The target was regulatory protein RecX from Erysipelotrichaceae.

Target sequence: MDQRSRNRAACRKKLIVALVKRGFPAEFGQVIADQLGTEMTMKRMISYLHHDGVYSAEEIVDEMLAILAERDSWQRKHIAEYNNRKYNDLLNFGLGSEDEDEQ

Starting nanobody, numbered sequentially along the chain: QVKLQESGGGLVQPGESLTLSCAVSVRMSGIRPSGWYRQAPGKQREMVASIRRNGATEYLDSVKGRFTVSRDNTKNTVKLQMNSLKPEDTAIYYCNALRLSGYSLRNYWGQGTQVTVSS

Computed backbone of the complex, before any changes:
């Protein structure tokens, strides 16, 4: 396991703990962390959670989505500059980017 | 189970307008973002327009200024006004919604509606 993977895993645990301390289930924290997916986006959520106030599950999800939208906008603007790096998995990460079973 | 039903697609000439509508079978209060994606043959599905519960919108760069997304929480609908349509807008358009129910997040997709802009 490389250093990037270690850093991401540590950040994931930190985010889950922060959400549990605010009274959310650990399973919710796991979903939020998995959707964010990267150390950078998870650190932004952790910073958001350091502000005073009571946050609902809806507010947490809405902030997560705002963080992801900003990351996706940046990536779209800069993808030509980084295309040589083969960022396939990062480009497919996001809300509704894959067709899912819709029964 | 949440159902999304699109309507309003069709065949139009370049420069014409269409309004797509998506009926959502549940209260919009549980829907975080909702919006529209499109997929042309041989291409990946791409976000066209998204509107969050607080009214914040995001658009694909190539449609900014031409397309407008809106949501009506009392009628449980999401709409896409498409003006100044171009042949490159030809695609199947899908309504999408991310629903939070309790602590559970789920994506829902409509069946799609065809928009064809003749060249």
């Amino acid at each position: 396991m490389d250093q990037r993977s270690r850093n991401r895993a540590a950040c994931r645990k930190k985010l889950i703990v922060a959400l549990v301390k605010r009274g959310f289930p650990a399973e919710f924290g796991q979903v939020i962390a998995d959707q964010l997916g990267t150390e950078m986006t998870m650190k932004r959520m952790i910073s958001y959670l350091h502000h005073d106030g009571v946050y609902s599950a809806e507010e947490i999800v809405d902030e997560m989505l705002a963080i992801l939208a900003e990351r996706d906008s940046w990536q779209r603007k800069h993808i030509a500059e980084y295309n040589n790096r083969k960022y396939n998995d990062l480009l497919n990460f996001g809300l509704g980017s894959e067709d899912e079973d819709e029964q | 189970q949440v159902k999304l039903q699109e309507s309003g697609g069709g065949l139009v000439q370049p420069g014409e307008s269409l309004t797509l509508s998506c009926a959502v079978s549940v209260r919009m209060s549980g829907i975080r973002p909702s919006g529209w994606y499109r997929q042309a043959p041989g291409k990946q599905r791409e976000m066209v327009a998204s509107i969050r519960r607080n009214g914040a919108t995001e658009y694909l760069d190539s449609v900014k200024g031409r397309f407008t997304v809106s949501r009506d929480n009392t009628k449980n609908t999401v709409k896409l006004q498409m003006n100044s349509l171009k042949p490159e807008d030809t695609a199947i358009y899908y309504c999408n919604a991310l629903r939070l129910s309790g602590y559970s997040l789920r994506n829902y997709w409509g069946q799609g509606t065809q928009v064809t802009v003749s060249s």

All structures and binding effects described here came from computational prediction, and none was measured in a laboratory.

## Mutant 1: Ser34 to Ala

The nanobody's Ser34, in CDR1, had no consistent contact with RecX. With alanine there, predicted affinity was higher, and this mutant became the incumbent. The nanobody shifted on the target, but Ala34 made no lasting contact either, so any benefit was probably indirect.

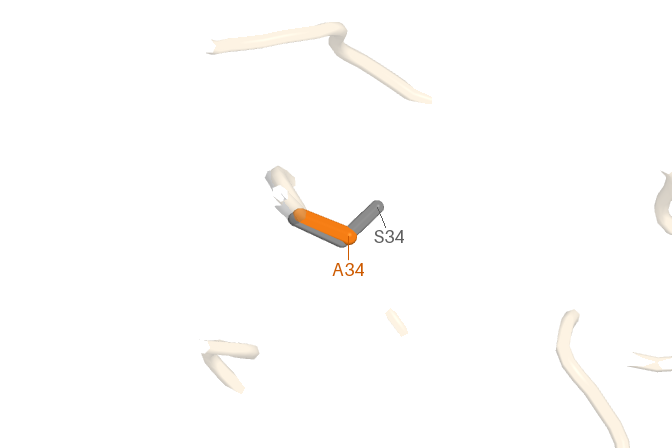
Ser34 to Ala, with the old binder overlaid on the new pose, the old side chain gray and the new one orange; target residues, blue in close-ups, are too distant to appear. Only one of the repeated predictions is pictured each time, with dashes for its possible hydrogen bonds; the discussion ignores those that don't recur across predictions.

## Mutant 2: Leu105 to Asp

Leu105 in CDR3 rested against the target's Val61. Aspartate was predicted to be strongly deleterious. The nanobody could no longer be placed reliably, plausibly because a short, charged side chain is a poor partner for a nonpolar valine.

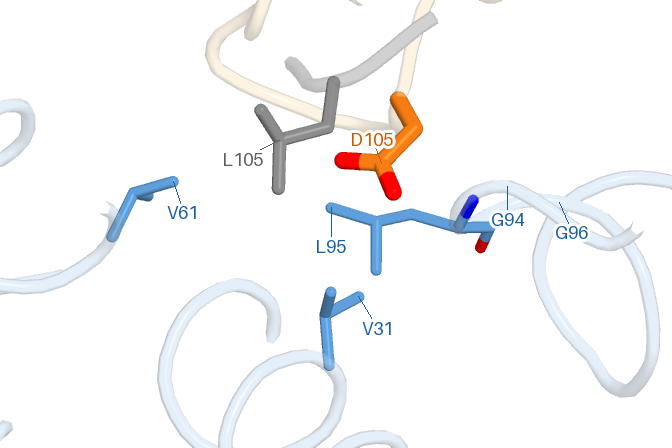
Leu105 to Asp, overlaid on the earlier design's pose, with target Val31, Val61, Gly94, Leu95 and Gly96.

## Mutant 3: Leu100 to Ala

Leu100, also in CDR3, lay across Ala57, Glu58 and Val61 on a target helix. Trimming it to alanine gave much lower predicted affinity. No dependable binding arrangement emerged, and a lone methyl group probably could not cover the surface that leucine had buried.

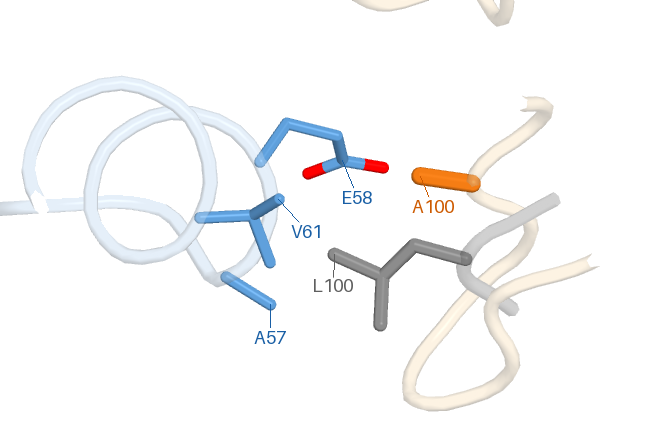
Leu100 to Ala, with target Ala57, Glu58 and Val61.

## Mutant 4: Tyr103 to Glu

The CDR3 residue Tyr103 touched Phe24, Pro25, Phe28 and Ala57 of RecX. Glutamate was predicted to be neutral, leaving the incumbent in place. In a different pose, Glu103 kept Phe24 and Pro25 but lost Phe28 and Ala57. The contacts did not explain why this loss cost so little.

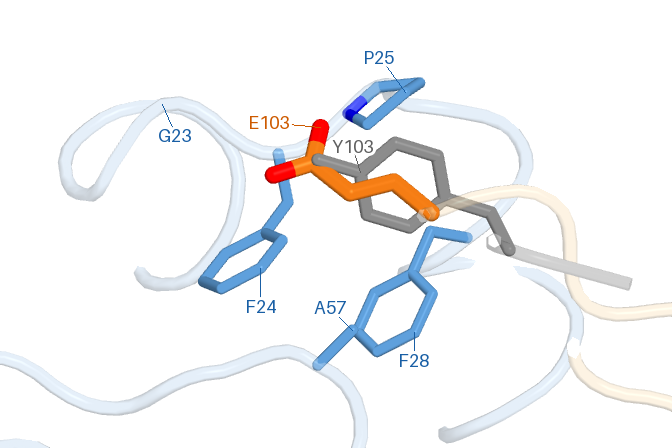
Tyr103 to Glu, with target Gly23, Phe24, Pro25, Phe28 and Ala57.

## Mutant 5: Leu100 to Tyr

Here a large aromatic residue replaced the leucine covering target Ala57, Glu58 and Val61. The predicted effect was strongly negative. The modelled complex was too uncertain to assign contacts. Taken with the alanine result, this suggested a site with a narrow tolerance for size.

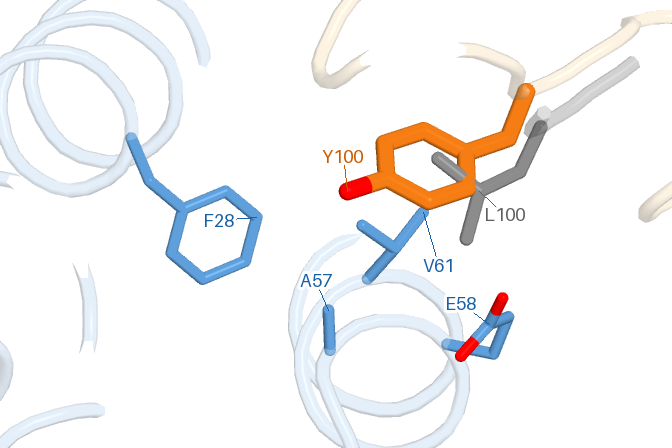
Leu100 to Tyr, with target Phe28, Ala57, Glu58 and Val61.

## Mutant 6: Leu105 to Trp

Tryptophan took the place of the leucine beside target Val61. This was computed to be highly unfavorable, and the nanobody's position became uncertain. Since tryptophan is largely nonpolar, hydrophobicity alone seemed insufficient here, and the rigid indole may have been too bulky.

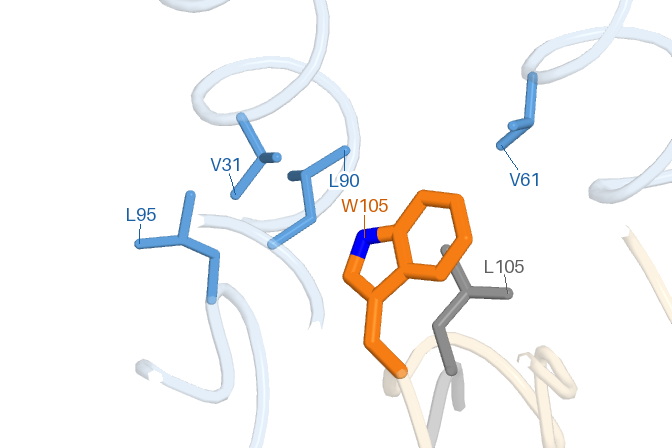
Leu105 to Trp, with target Val31, Val61, Leu90 and Leu95.

## Mutant 7: Leu100 to Val

This mutation shortened the side chain facing target Ala57, Glu58 and Val61 while keeping it aliphatic. Predicted affinity was far lower, again without a trustworthy pose. Valine branches closer to the backbone than leucine and probably lacked the reach to fit against the helix.

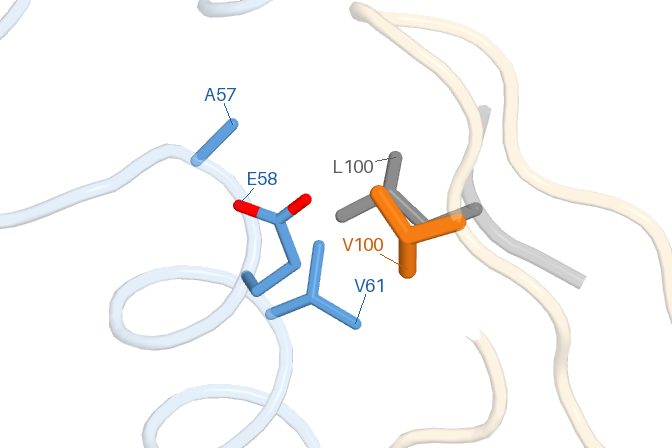
Leu100 to Val, with target Ala57, Glu58 and Val61.

## Mutant 8: Arg32 to Gln

Arg32 in CDR1 leaned on the target's Glu58 and Val61 and formed a salt bridge with its Asp62. The predicted effect of glutamine was negligible, and the mutation was not kept. The nanobody adopted another pose, in which Gln32 touched only Val61. The salt bridge therefore seemed dispensable, perhaps because exposed ion pairs gain little over contact with water.

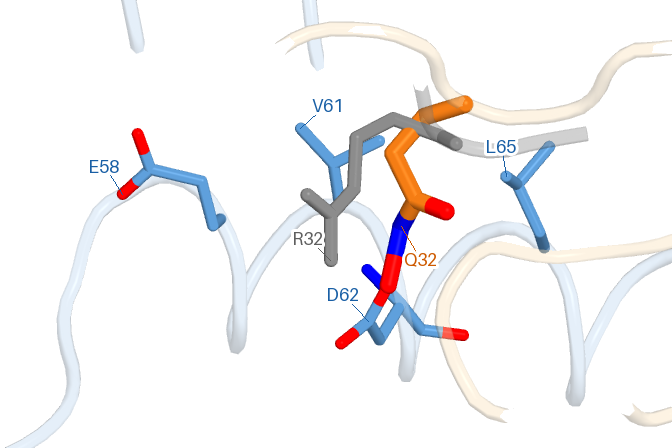
Arg32 to Gln, with target Glu58, Val61, Asp62 and Leu65.

## Mutant 9: Tyr103 to Ile

Isoleucine replaced the ring that met target Phe24, Pro25, Phe28 and Ala57. The mutation was predicted to be deleterious. The pose changed, and Ile103 retained only Phe24 and Pro25. Glutamate had kept the same partners without a penalty, so the lost contacts alone could not account for the result.

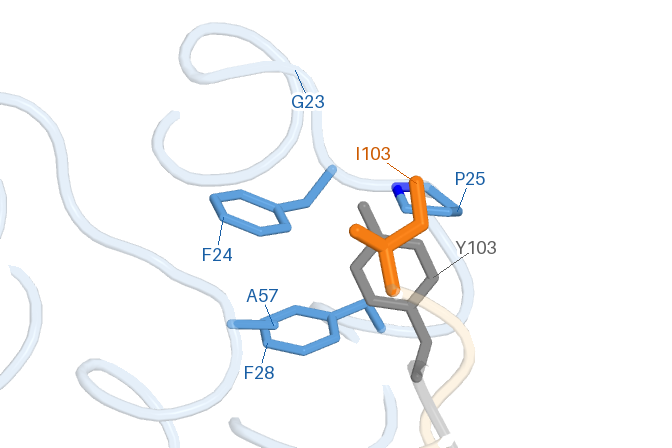
Tyr103 to Ile, with target Gly23, Phe24, Pro25, Phe28 and Ala57.

## Mutant 10: Leu105 to Ile

The leucine against target Val61 was exchanged for its isomer. The computed effect was severely unfavorable, and no reliable placement was found. Isoleucine matches leucine in size and polarity but branches at the beta carbon. Together with aspartate and tryptophan, it pointed to a need for leucine's particular shape, whether for packing or for the loop's conformation.

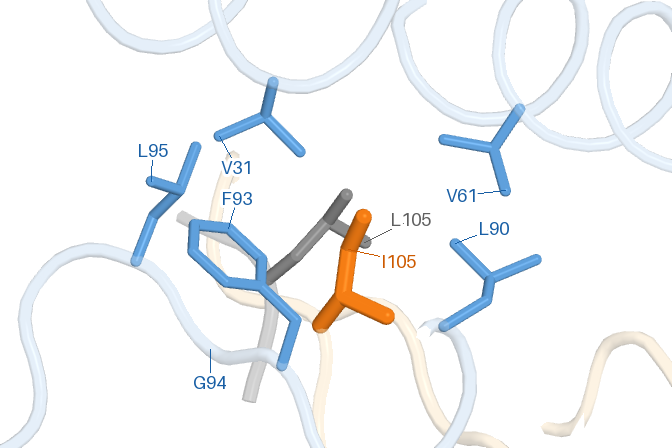
Leu105 to Ile, with target Val31, Val61, Leu90, Phe93, Gly94 and Leu95.

## Mutant 11: Pro33 to Lys

Pro33 in CDR1 sat against the target's Leu65. With lysine, predicted affinity was much higher, and this mutant, which also carried Ala34, became the incumbent. Lys33 still contacted Leu65, while a shift in pose brought the nanobody's Arg52, in CDR2, against that leucine too. Removing proline's backbone constraint, or supplying a longer hydrocarbon stem, may have let the loops settle more closely around it.

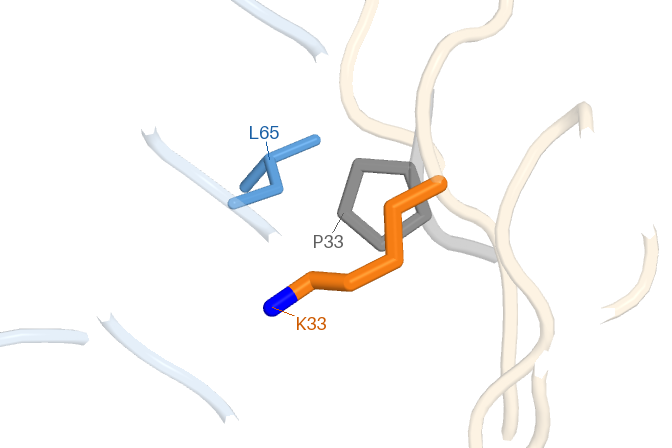
Pro33 to Lys, with target Leu65.

## Mutant 12: Leu100 to Ala

Alanine was tried again, now alongside Lys33, with Leu100 still spanning target Ala57, Glu58 and Val61. The predicted effect was strongly negative. This time the complex could be modelled, in a shifted pose where Ala100 merely grazed Glu58. That supported the idea that leucine provided packing which the CDR1 change could not replace.

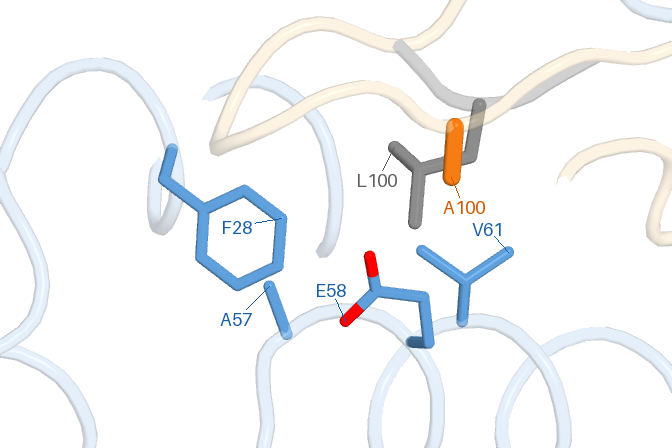
Leu100 to Ala, with target Phe28, Ala57, Glu58 and Val61.

## Mutant 13: Ser101 to Asn

Ser101 in CDR3 had no regular partner on RecX. Asparagine was predicted to be neutral and was not carried forward. Although the pose moved, Asn101 also stayed clear of the target, so this polar exchange probably had little to act on.

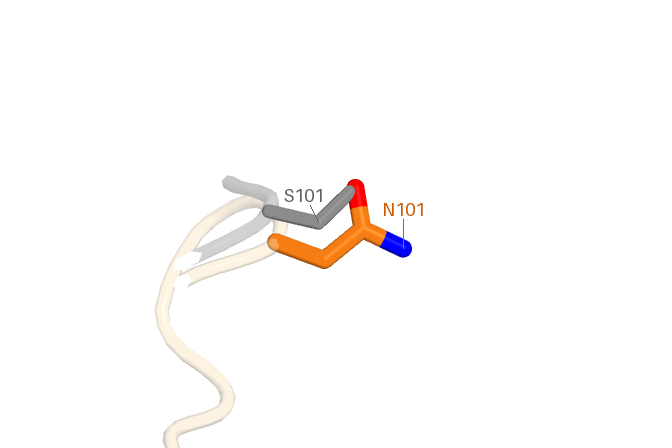
Ser101 to Asn, with no target residue near enough to be drawn.

## Mutant 14: Asn107 to Glu

Asn107 in CDR3 only brushed the target's Gly96. Predicted affinity was about the same with glutamate, and the incumbent stayed. Glu107 had no persistent contact in the shifted pose, suggesting that the original touch had contributed little.

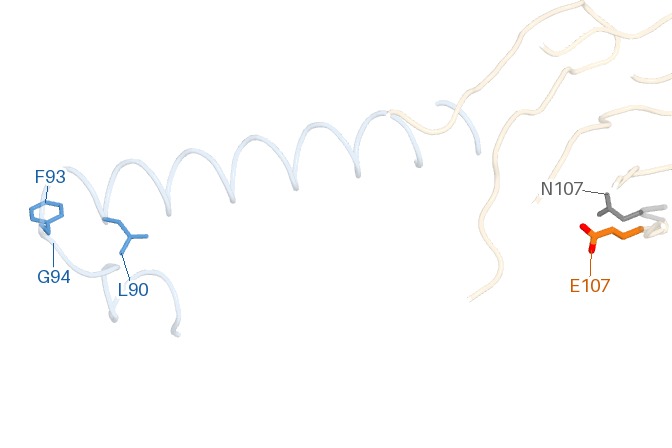
Asn107 to Glu, with target Leu90, Phe93 and Gly94.

## Mutant 15: Ser104 to Asp

Ser104 lay between Tyr103 and Leu105 in CDR3 but did not consistently touch RecX. Aspartate was computed to make no real difference and was not retained. The pose shifted without Asp104 finding a partner, so its charge probably remained in solvent.

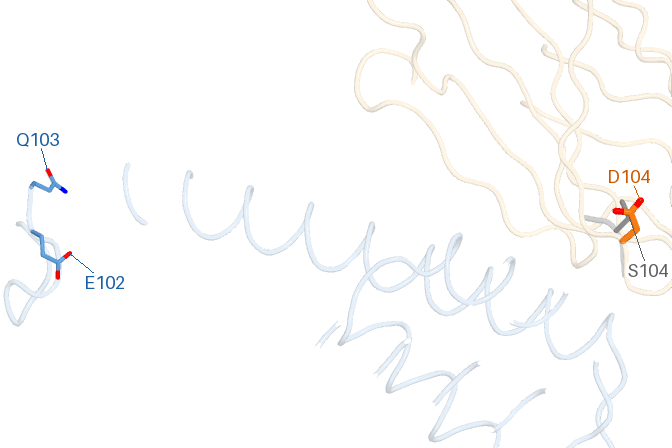
Ser104 to Asp, with target Glu102 and Gln103.

## Mutant 16: Arg106 to Gln

Arg106 in CDR3 made glancing contact with Gln103 at the target's C-terminus. The predicted effect of glutamine was neutral, so the incumbent was unchanged. Gln106 lost that contact, and as the pose shifted, the nanobody's Asp61 formed a salt bridge with target Arg76. Either these changes offset each other or neither mattered much.

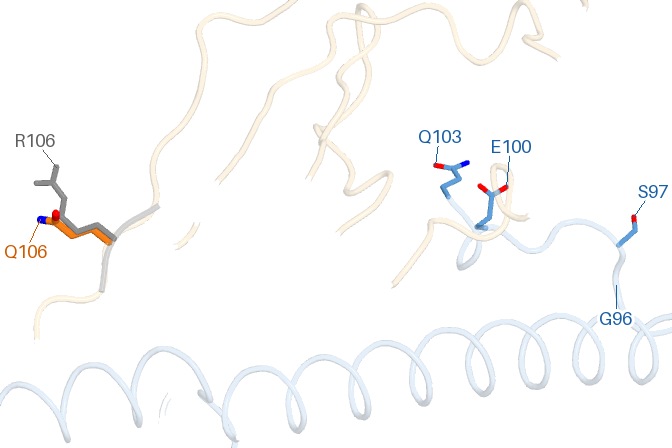
Arg106 to Gln, with target Gly96, Ser97, Glu100 and Gln103.

## Mutant 17: Lys33 to Leu

The incumbent's Lys33 lay against target Leu65. Leucine left predicted affinity essentially unchanged, and lysine was kept. Leu33 maintained the contact in a shifted pose. The earlier gain was therefore unlikely to depend on positive charge, and more likely came from what both residues offer: a backbone free of proline and a longer nonpolar reach.

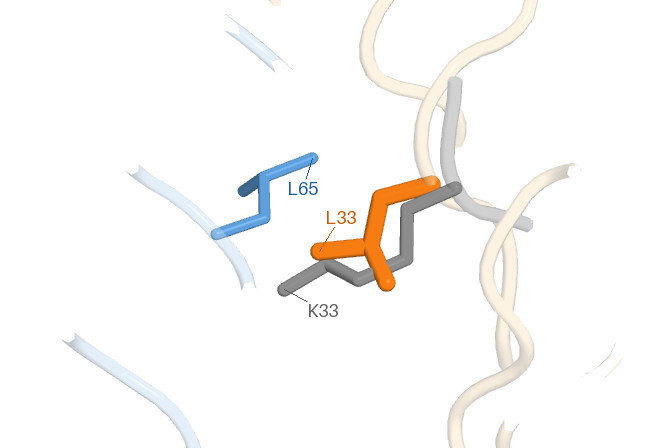
Lys33 to Leu, with target Leu65.

## Mutant 18: Ser104 to Arg

Arginine replaced the CDR3 serine that had no stable contact with RecX. It was predicted to be neutral and was not adopted. The pose moved, but Arg104 engaged nothing consistently. With both charges tolerated, this position appeared to contribute little to recognition.

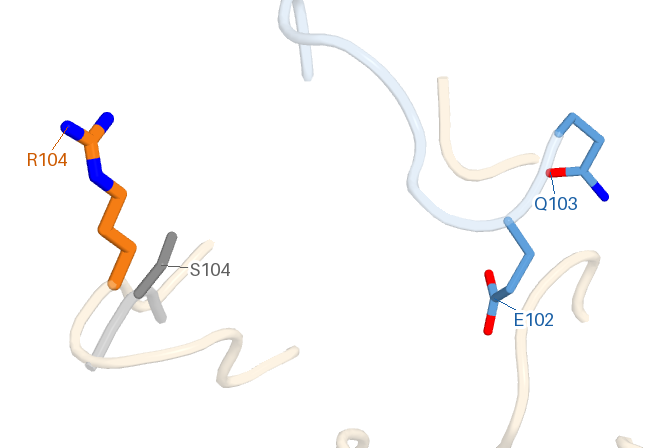
Ser104 to Arg, with target Glu102 and Gln103.

## What the predictions favored

The best design overall was mutant 11, combining Ser34 to Ala with Pro33 to Lys. Its predicted affinity was much higher than that of the starting nanobody, and its interface was modelled with confidence.

Final sequence: QVKLQESGGGLVQPGESLTLSCAVSVRMSGIRKAGWYRQAPGKQREMVASIRRNGATEYLDSVKGRFTVSRDNTKNTVKLQMNSLKPEDTAIYYCNALRLSGYSLRNYWGQGTQVTVSS

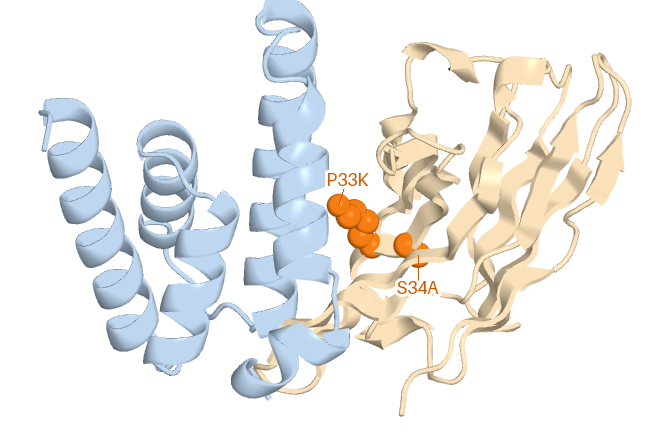
The final complex, with the target pale blue, the nanobody pale orange and the side chains that differ from the start as orange spheres.

The predictions favored close nonpolar packing along the RecX helix running from Ala57 to Ala69. In the final design, the nanobody's Leu100 covered target Ala57, Glu58 and Val61, while its Leu105 met target Val31 and Val61. Both positions called for leucine, as every replacement tried, even a conservative one, sharply lowered predicted affinity.

Target Leu65 was contacted by the nanobody's Lys33, Arg52 and Leu98. Position 33 did best with lysine or leucine, and alanine was preferred to serine next door at 34. The nanobody's Arg52 also reached target Ala66, and its own Glu58 touched target Ala69, but positions 52, 58 and 98 were never varied.

The nanobody's Tyr103 covered the target's Phe24, Pro25, Phe28 and Ala57, although glutamate served about as well. Its Arg32 salt bridge to target Asp62 appeared optional, and polar or charged mutations at nanobody positions 101, 104, 106 and 107 brought no computed gain. The predictions chiefly argued against proline at nanobody position 33, isoleucine at 103, and any change in size or branching at Leu100 and Leu105.